Student: A tryptophan on a strand sits in the binding site of this bacterial LTD domain-containing protein, and a 63-residue helical minibinder leans against it.

Target: MTPPVDPNAVLMTGENSFIRLSHDGGKTQSDRFSHWRVLWCPAGAGHALFAQSELGGGQTRVYSDNAAVARWLQRTIETLLFPAFADTSVPVITAEFDRAGDPRSTAVEIVNSGPDRIRLTWYDCIEPFVLNAPPGFNHRPIGVFSTFFPARSAQIEWNGRFATGQPWAEMRGDRQASSACLAWSETWVTPRG

Starting binder: MTKEEKKKKALVDIMTAYSVAIVQPGVDTSKFTDLAKKKIEAIMNGEDPDEIVKEFYKAIEER

The predicted pose of the binder on its target:
Amino acid sequence: MTPPVDPNAVLMTGENSFIRLSHDGGKTQSDRFSHWRVLWCPAGAGHALFAQSELGGGQTRVYSDNAAVARWLQRTIETLLFPAFADTSVPVITAEFDRAGDPRSTAVEIVNSGPDRIRLTWYDCIEPFVLNAPPGFNHRPIGVFSTFFPARSAQIEWNGRFATGQPWAEMRGDRQASSACLAWSETWVTPRG
Amino acid sequence: MTKEEKKKKALVDIMTAYSVAIVQPGVDTSKFTDLAKKKIEAIMNGEDPDEIVKEFYKAIEER
């Protein structure tokens, strides 16, 4: 197999799965969850969940099992995706991360900090695909090679309450996707030097 | 190549092969996810990147 990216440009490899919900077809977001499983970055390996939800009063929450990884994600990647998730005045809440299911059927990520238990579920899978977004694409200075498993449906359960917004359809290039998506392979890269 | 360059190349090789594998019909995605994590951990713990990549390719081919 031929690698799609220059290995000397790699910033991070792992996963970033997300759920974005809306009451109005994506015009405004009612909920945004960004789930990371980092296999390698300069700060190490670990998980992080960045959350902003009606269920949590609209405030940003950050959960992680490795705060150094969470802070690295904030200053390097989340600042480019959704700047509210890069707010380092928000404390990193120590949490455990568990996974169930499969991205081709029903996939579940569970985050448990003791006081908070959050369950993210993706289902009604859309045909998966690989997307290469090189540095400069969409005006981002860094690029990403992603394997997307989009889902037409998602559920957020937070401390026994369920979010009531819905995912919406999106296009990623010419491929059908969703505002709810699993990306179980993601490699982030800098411009080739 | 430096030691660090060999590690990064191995990470790219594993994640590229993994990415191509998990989009194929009938693949046990969770199994390959666990395998990729173990191989990356082995590399970061100092095992020979070239040997780990060979092991991963063999496991992918035998699925």
């Amino acid at each position: 197999m031929t690698p799609p990216v220059d290995p000397n440009a790699v910033l991070m490899t792992g996963e970033n799965s997300f759920i974005r919900l809306s009451h109005d077809g994506g015009k405004t977001q009612s909920d945004r969850f960004s789930h990371w499983r980092v296999l390698w970055c300069p700060a190490g390996a670990g998980h992080a969940l960045f959350a902003q939800s009606e269920l949590g009063g609209g405030q940003t929450r950050v959960y992680s099992d490795n705060a150094a990884v969470a802070r690295w994600l904030q200053r390097t990647i989340e600042t480019l995706l959704f700047p509210a998730f890069a707010d380092t005045s928000v404390p990193v809440i120590t949490a455990e991360f568990d996974r169930a299911g499969d991205p081709r059927s029903t996939a579940v990520e569970i985050v448990n900090s003791g006081p908070d238990r959050i369950r993210l579920t993706w289902y009604d899978c859309i045909e998966p695909f690989v997307l290469n977004a090189p540095p400069g694409f969409n005006h981002r200075p860094i690029g990403v090679f992603s394997t997307f498993f989009p889902a037409r449906s998602a559920q957020i359960e937070w401390n026994g309450r369920f979010a009531t917004g819905q995912p919406w359809a999106e296009m990623r290039g010419d491929r059908q996707a969703s505002s709810a998506c699993l990306a179980w392979s993601e490699t982030w890269v800098t411009p080739r030097g | 190549m430096t030691k660090e360059e060999k590690k990064k190349k191995a990470l790219v090789d594993i994640m590229t092969a993994y990415s191509v594998a998990i989009v194929q019909p009938g693949v046990d995605t969770s199994k390959f996810t666990d395998l990729a994590k173990k191989k990356i951990e082995a590399i970061m713990n100092g095992e020979d990147p070239d040997e780990i990549v060979k092991e991963f390719y063999k496991a992918i081919e035998e699925r």

Tutor: That is the target's W184. Every structure and every effect on binding here comes from computation, not experiment.

Student: The first candidate has T16S and T33M. The binder's T16, in helix 1, touches the target's P4, and T33, in helix 2, rests on W184. Is it predicted to bind worse?

Tutor: Yes, worse. S16 has no steady contact, M33 still meets W184, and the binder's K37 leaves the target's L39. Either edit could be responsible, and both are dropped.

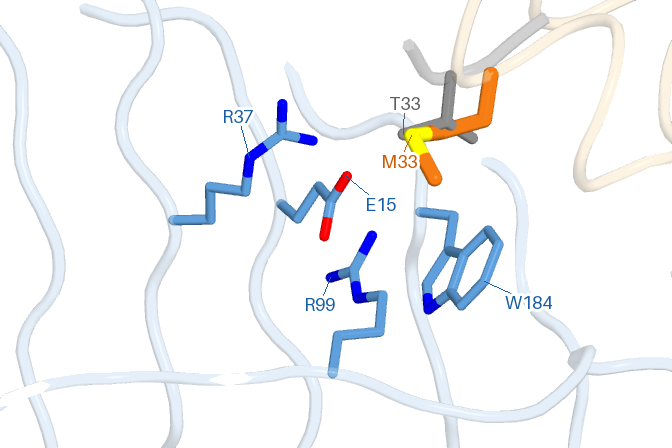
T33M near the target's R37 and W184, with the old side chain gray, the new one orange and target residues blue. The close-ups each come from a single predicted structure, whose polar contacts are dashed; only those that persist from model to model count as bonds in the text.

Student: Take E5F and Q24I. E5, in helix 1, grazes the target's N8, and the backbone of Q24, in the loop, hydrogen-bonds to the target's R104. Does predicted binding stay the same?

Tutor: Yes, roughly. F5 packs against P7 and N8 while I24 loses the bond, so gain and loss may cancel. Neither is kept.

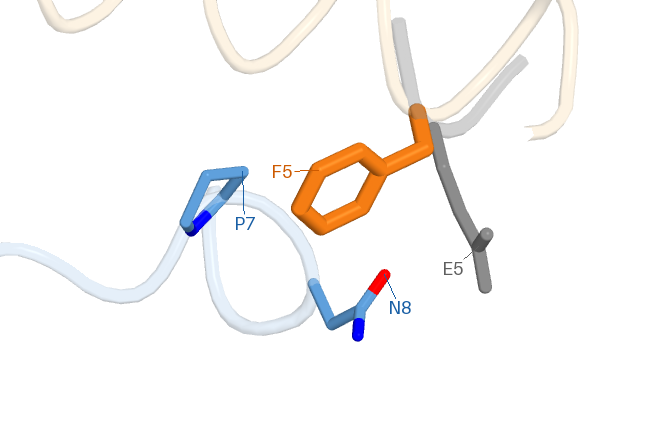
E5F beside the target's P7 and N8.

Student: Are L11I and Q24E favourable? L11, in helix 1, contacts the target's W40, and Q24 has that bond to R104.

Tutor: Yes, predicted to be favourable, and both carry forward. Both contacts persist, and the binder's K8 adds hydrogen bonds to the backbone of the target's P7 and V10. An acid may suit the neighbourhood of R104, though no salt bridge appears and neither edit is isolated.

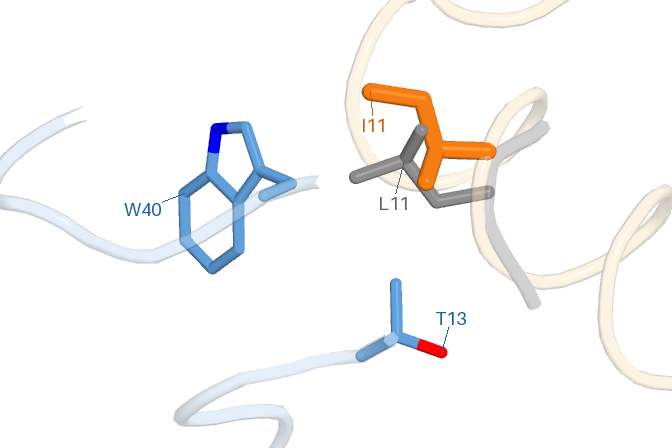
L11I with the target's T13 and W40.

Student: What is expected of Y18W, I22E and K37H? In helix 1, Y18 bonds to the target's W184 backbone and touches S185, while I22 lies against T147, F149 and W184. K37, in helix 2, touches L39 near the target's like-charged R37.

Tutor: They are expected to diminish binding, so are discarded. W18 loses its bond, although E22 bonds to T147, and H37 to E15 and R37. Placing a charge against aromatic rings may cost more than those bonds repay.

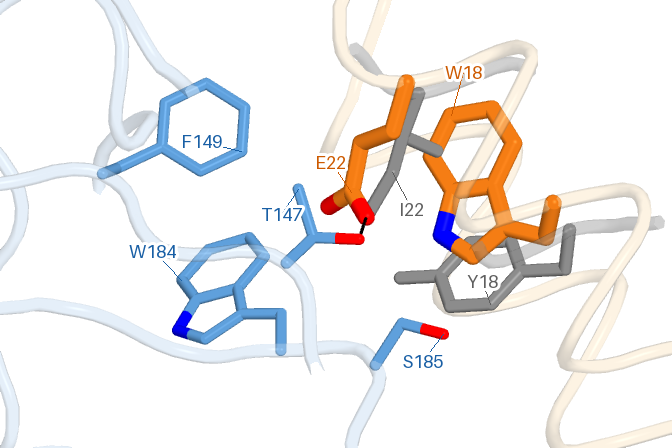
I22E and Y18W by the target's T147, F149, W184 and S185.

Student: S19, in helix 1, hydrogen-bonds through its backbone to the target's T147. With S19G, would modelled binding get stronger?

Tutor: Yes, and it joins the best design so far. Glycine keeps that bond, and the binder's M15 gains contact with G14 and a backbone bond to S185. Removing the side chain probably lets the helix settle closer to the target's strands.

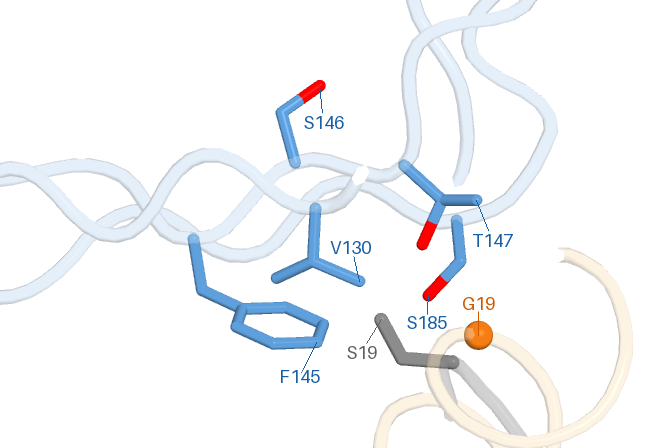
S19G facing the target's F145, T147 and S185.

Student: The binder's I22 contacts T147 and F149, with a backbone bond to R104. Predict which way I22Y shifts affinity.

Tutor: Sharply downward, in the prediction, so isoleucine stays. Y22 keeps F149 and reaches P103, but loses T147 and the bond. The ring is probably too bulky for this spot.

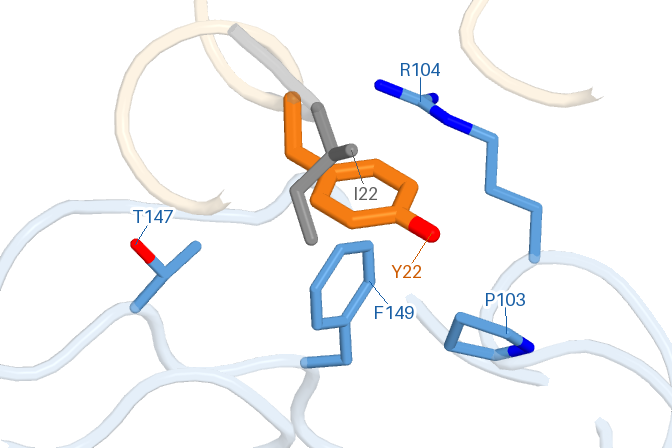
I22Y among the target's P103, R104, T147 and F149.

Student: Now Y18L, S30N and T33S. Y18 touches the target's S185; in helix 2, S30 bonds to D102 and T33 rests on W184. Is predicted binding worse?

Tutor: No, better, and all three are kept. L18 makes little contact, N30 bonds to the G101 backbone, and S33 to the target's R37. Both polar residues also lie against W184. Pairing a hydrogen bond with packing plausibly helps, but the credit cannot be divided.

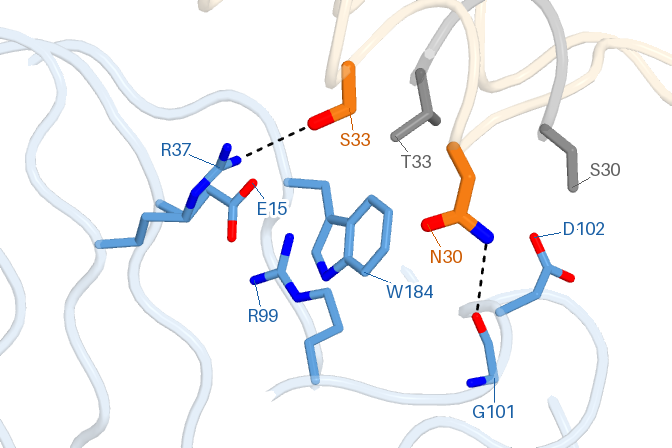
T33S and S30N near the target's R37, G101, D102 and W184.

Student: V12, in helix 1, meets the target's V5, V10 and T187. With only V12A, would computed binding remain the same?

Tutor: Yes, about the same, and valine stays. Alanine retains only V5, while the binder's I11 picks up T13. The lost contacts may be minor or offset.

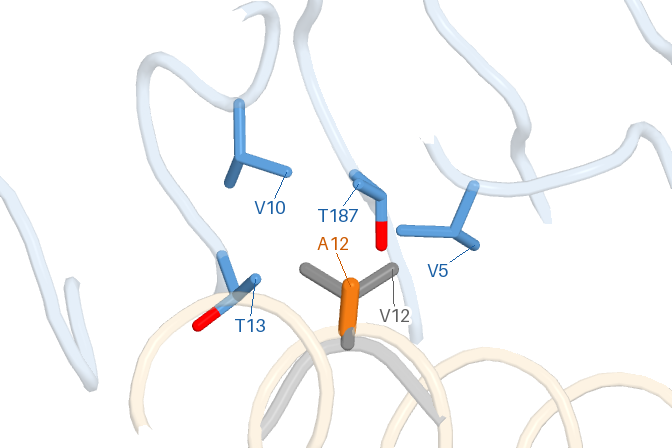
V12A with the target's V5, V10 and T187.

Student: Are E5Q and T29I favourable? E5 now touches the target's P7 and bonds to N8, and T29, opening helix 2, contacts P103 and W184.

Tutor: They are predicted to be neutral, and are not adopted. Q5 keeps the bond, which evidently needs no charge. I29 adds R104 and F149 without apparent benefit.

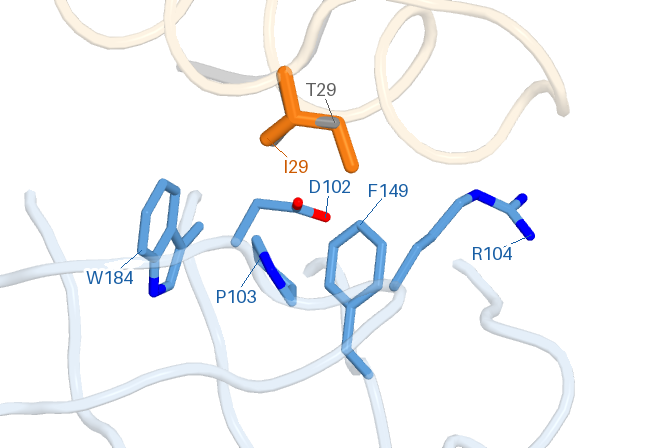
T29I beside the target's P103, R104, F149 and W184.

Student: What is the expected effect of V12W with I40A? V12 has its V5, V10 and T187 contacts, and I40, in helix 2, touches the target's L39.

Tutor: Weaker binding is expected, so neither stays. W12 adds P3 and P4, and A40 still touches L39, but the binder's K37 no longer does. Crowding at 12 or thinner cover over L39 could explain it.

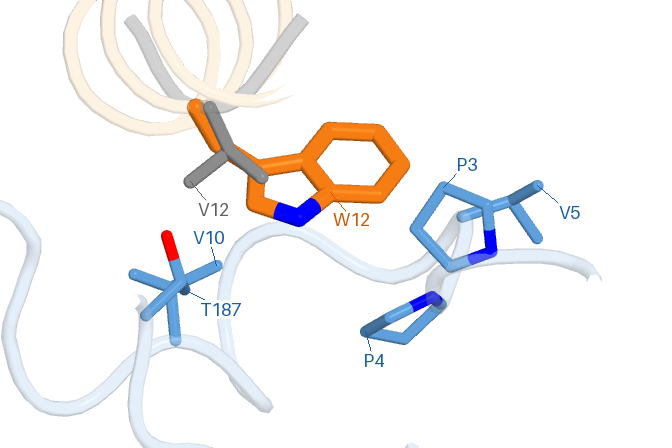
V12W against the target's P3, P4, V5, V10 and T187.

Student: The binder's I22 sits against T147, F149 and W184. Would I22K strengthen predicted binding?

Tutor: No, it would weaken it greatly, and is rejected. Lysine gains a backbone bond to R104, but of those three it holds only F149. A flexible, charged chain probably fills this largely nonpolar spot poorly.

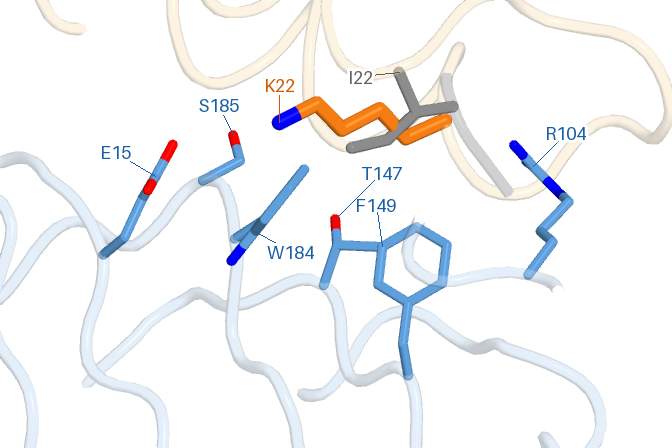
I22K near the target's R104, T147, F149 and W184.

Student: Which way do V20I, I22T and N30H shift affinity? V20, in helix 1, skims the target's V130, F145 and T147. I22 has the same three partners as before, and N30 engages G101 and W184.

Tutor: Predicted affinity drops steeply, and none is kept. I20 only brushes M1, and H30 adds R99 and P103. T22 has just a backbone bond to R104. Its lost packing is the likeliest cause, given the other candidates altered there, though it is not isolated.

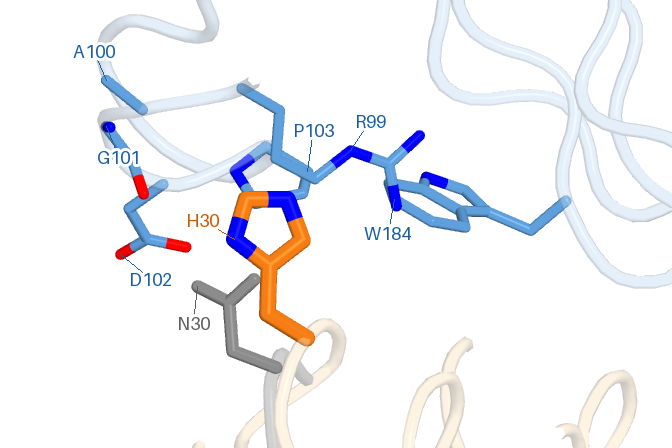
N30H with the target's R99, G101, P103 and W184.

Student: Consider G19S and T29F. G19 has its backbone bond to the target's T147, and T29 touches P103 and W184. Is this candidate predicted to bind worse?

Tutor: Yes, far worse, so both are dropped. Yet S19 adds bonds to S185 and touches F145, while F29 adds R104 and F149. The earlier gain from glycine alone suggests serine crowds the interface, though phenylalanine may contribute.

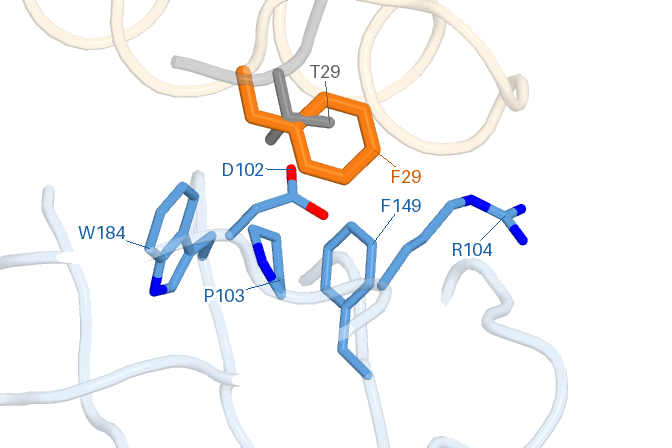
T29F by the target's P103, R104, F149 and W184.

Student: T16 now contacts the target's T2 and F145, and T29 still meets P103 and W184. With T16A and T29R, would modelled binding be unchanged?

Tutor: Yes, essentially, and neither is adopted. A16 loses F145. R29 forms a salt bridge with D102 but also approaches the positive R104, so attraction and repulsion may balance.

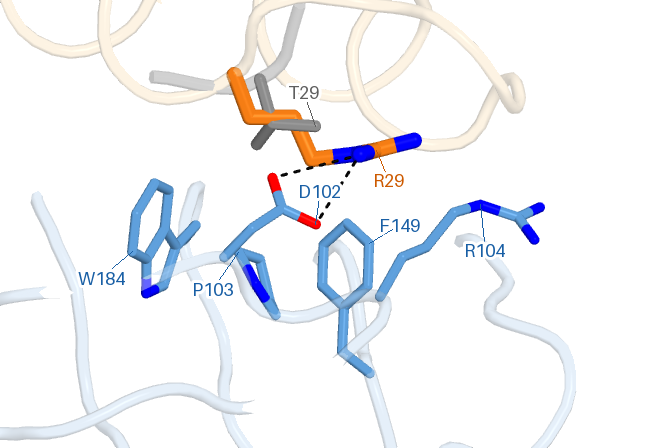
T29R near the target's D102, R104 and W184.

Student: Are E5M, V20H and K37W favourable? E5 engages the target's P7 and N8, V20 has only glancing contacts, and K37 touches L39.

Tutor: No, they are predicted to be unfavourable. H20 reaches T2, V130 and F145, and W37 spreads over E15, R37 and L39. However, M5 loses the N8 bond and the binder's G19 loses its bond to T147. Added bulk may unseat helix 1. All three are dropped.

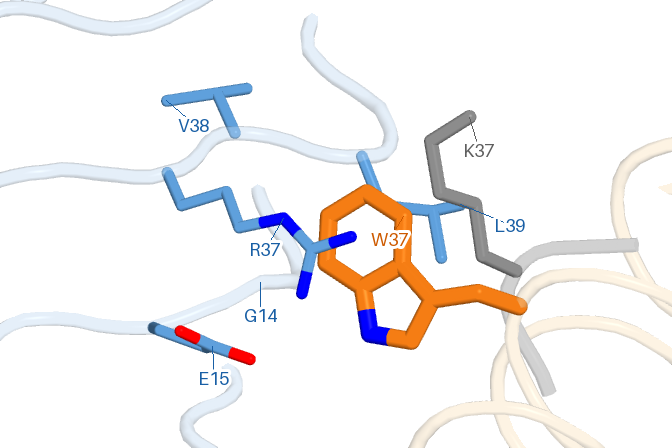
K37W over the target's E15, R37 and L39.

Student: Which design is best overall?

Tutor: The one carrying L11I, Y18L, S19G, Q24E, S30N and T33S. It is predicted to bind far better than the start, with a confidently modelled interface.

Final binder: MTKEEKKKKAIVDIMTALGVAIVEPGVDTNKFSDLAKKKIEAIMNGEDPDEIVKEFYKAIEER

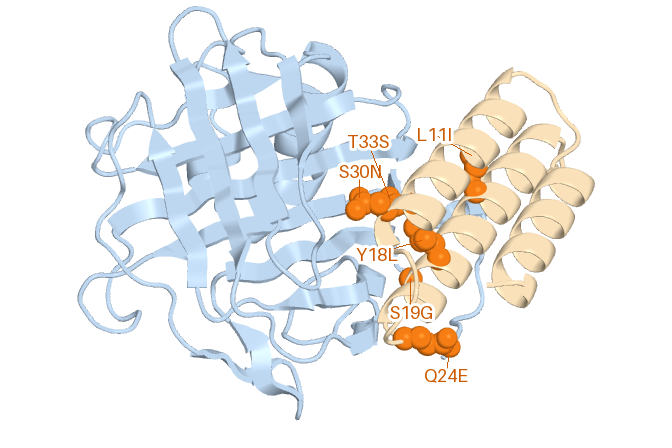
The final complex, with the target pale blue, the binder pale orange and side chains that differ from the start as orange spheres.

Student: What does this target want from a binder?

Tutor: The predictions most clearly favor glycine at binder position 19, close to the target's T147, and isoleucine at 22, against T147, F149 and W184. They also favor small polar residues at 30 and 33, flanking W184 and bonding to G101 and R37, although those arrive together with L18. The binder's I11, M15, I40 and M44 provide nonpolar cover for the target's L39 and W40, mostly without individual tests.

Positions 5 and 29 tolerate some variety, and 12 accepts alanine. Avoid charged, aromatic or small polar replacements at 22, and restoring serine at 19. Extra contacts alone are a poor guide, since no candidate introducing a large aromatic side chain improves predicted binding.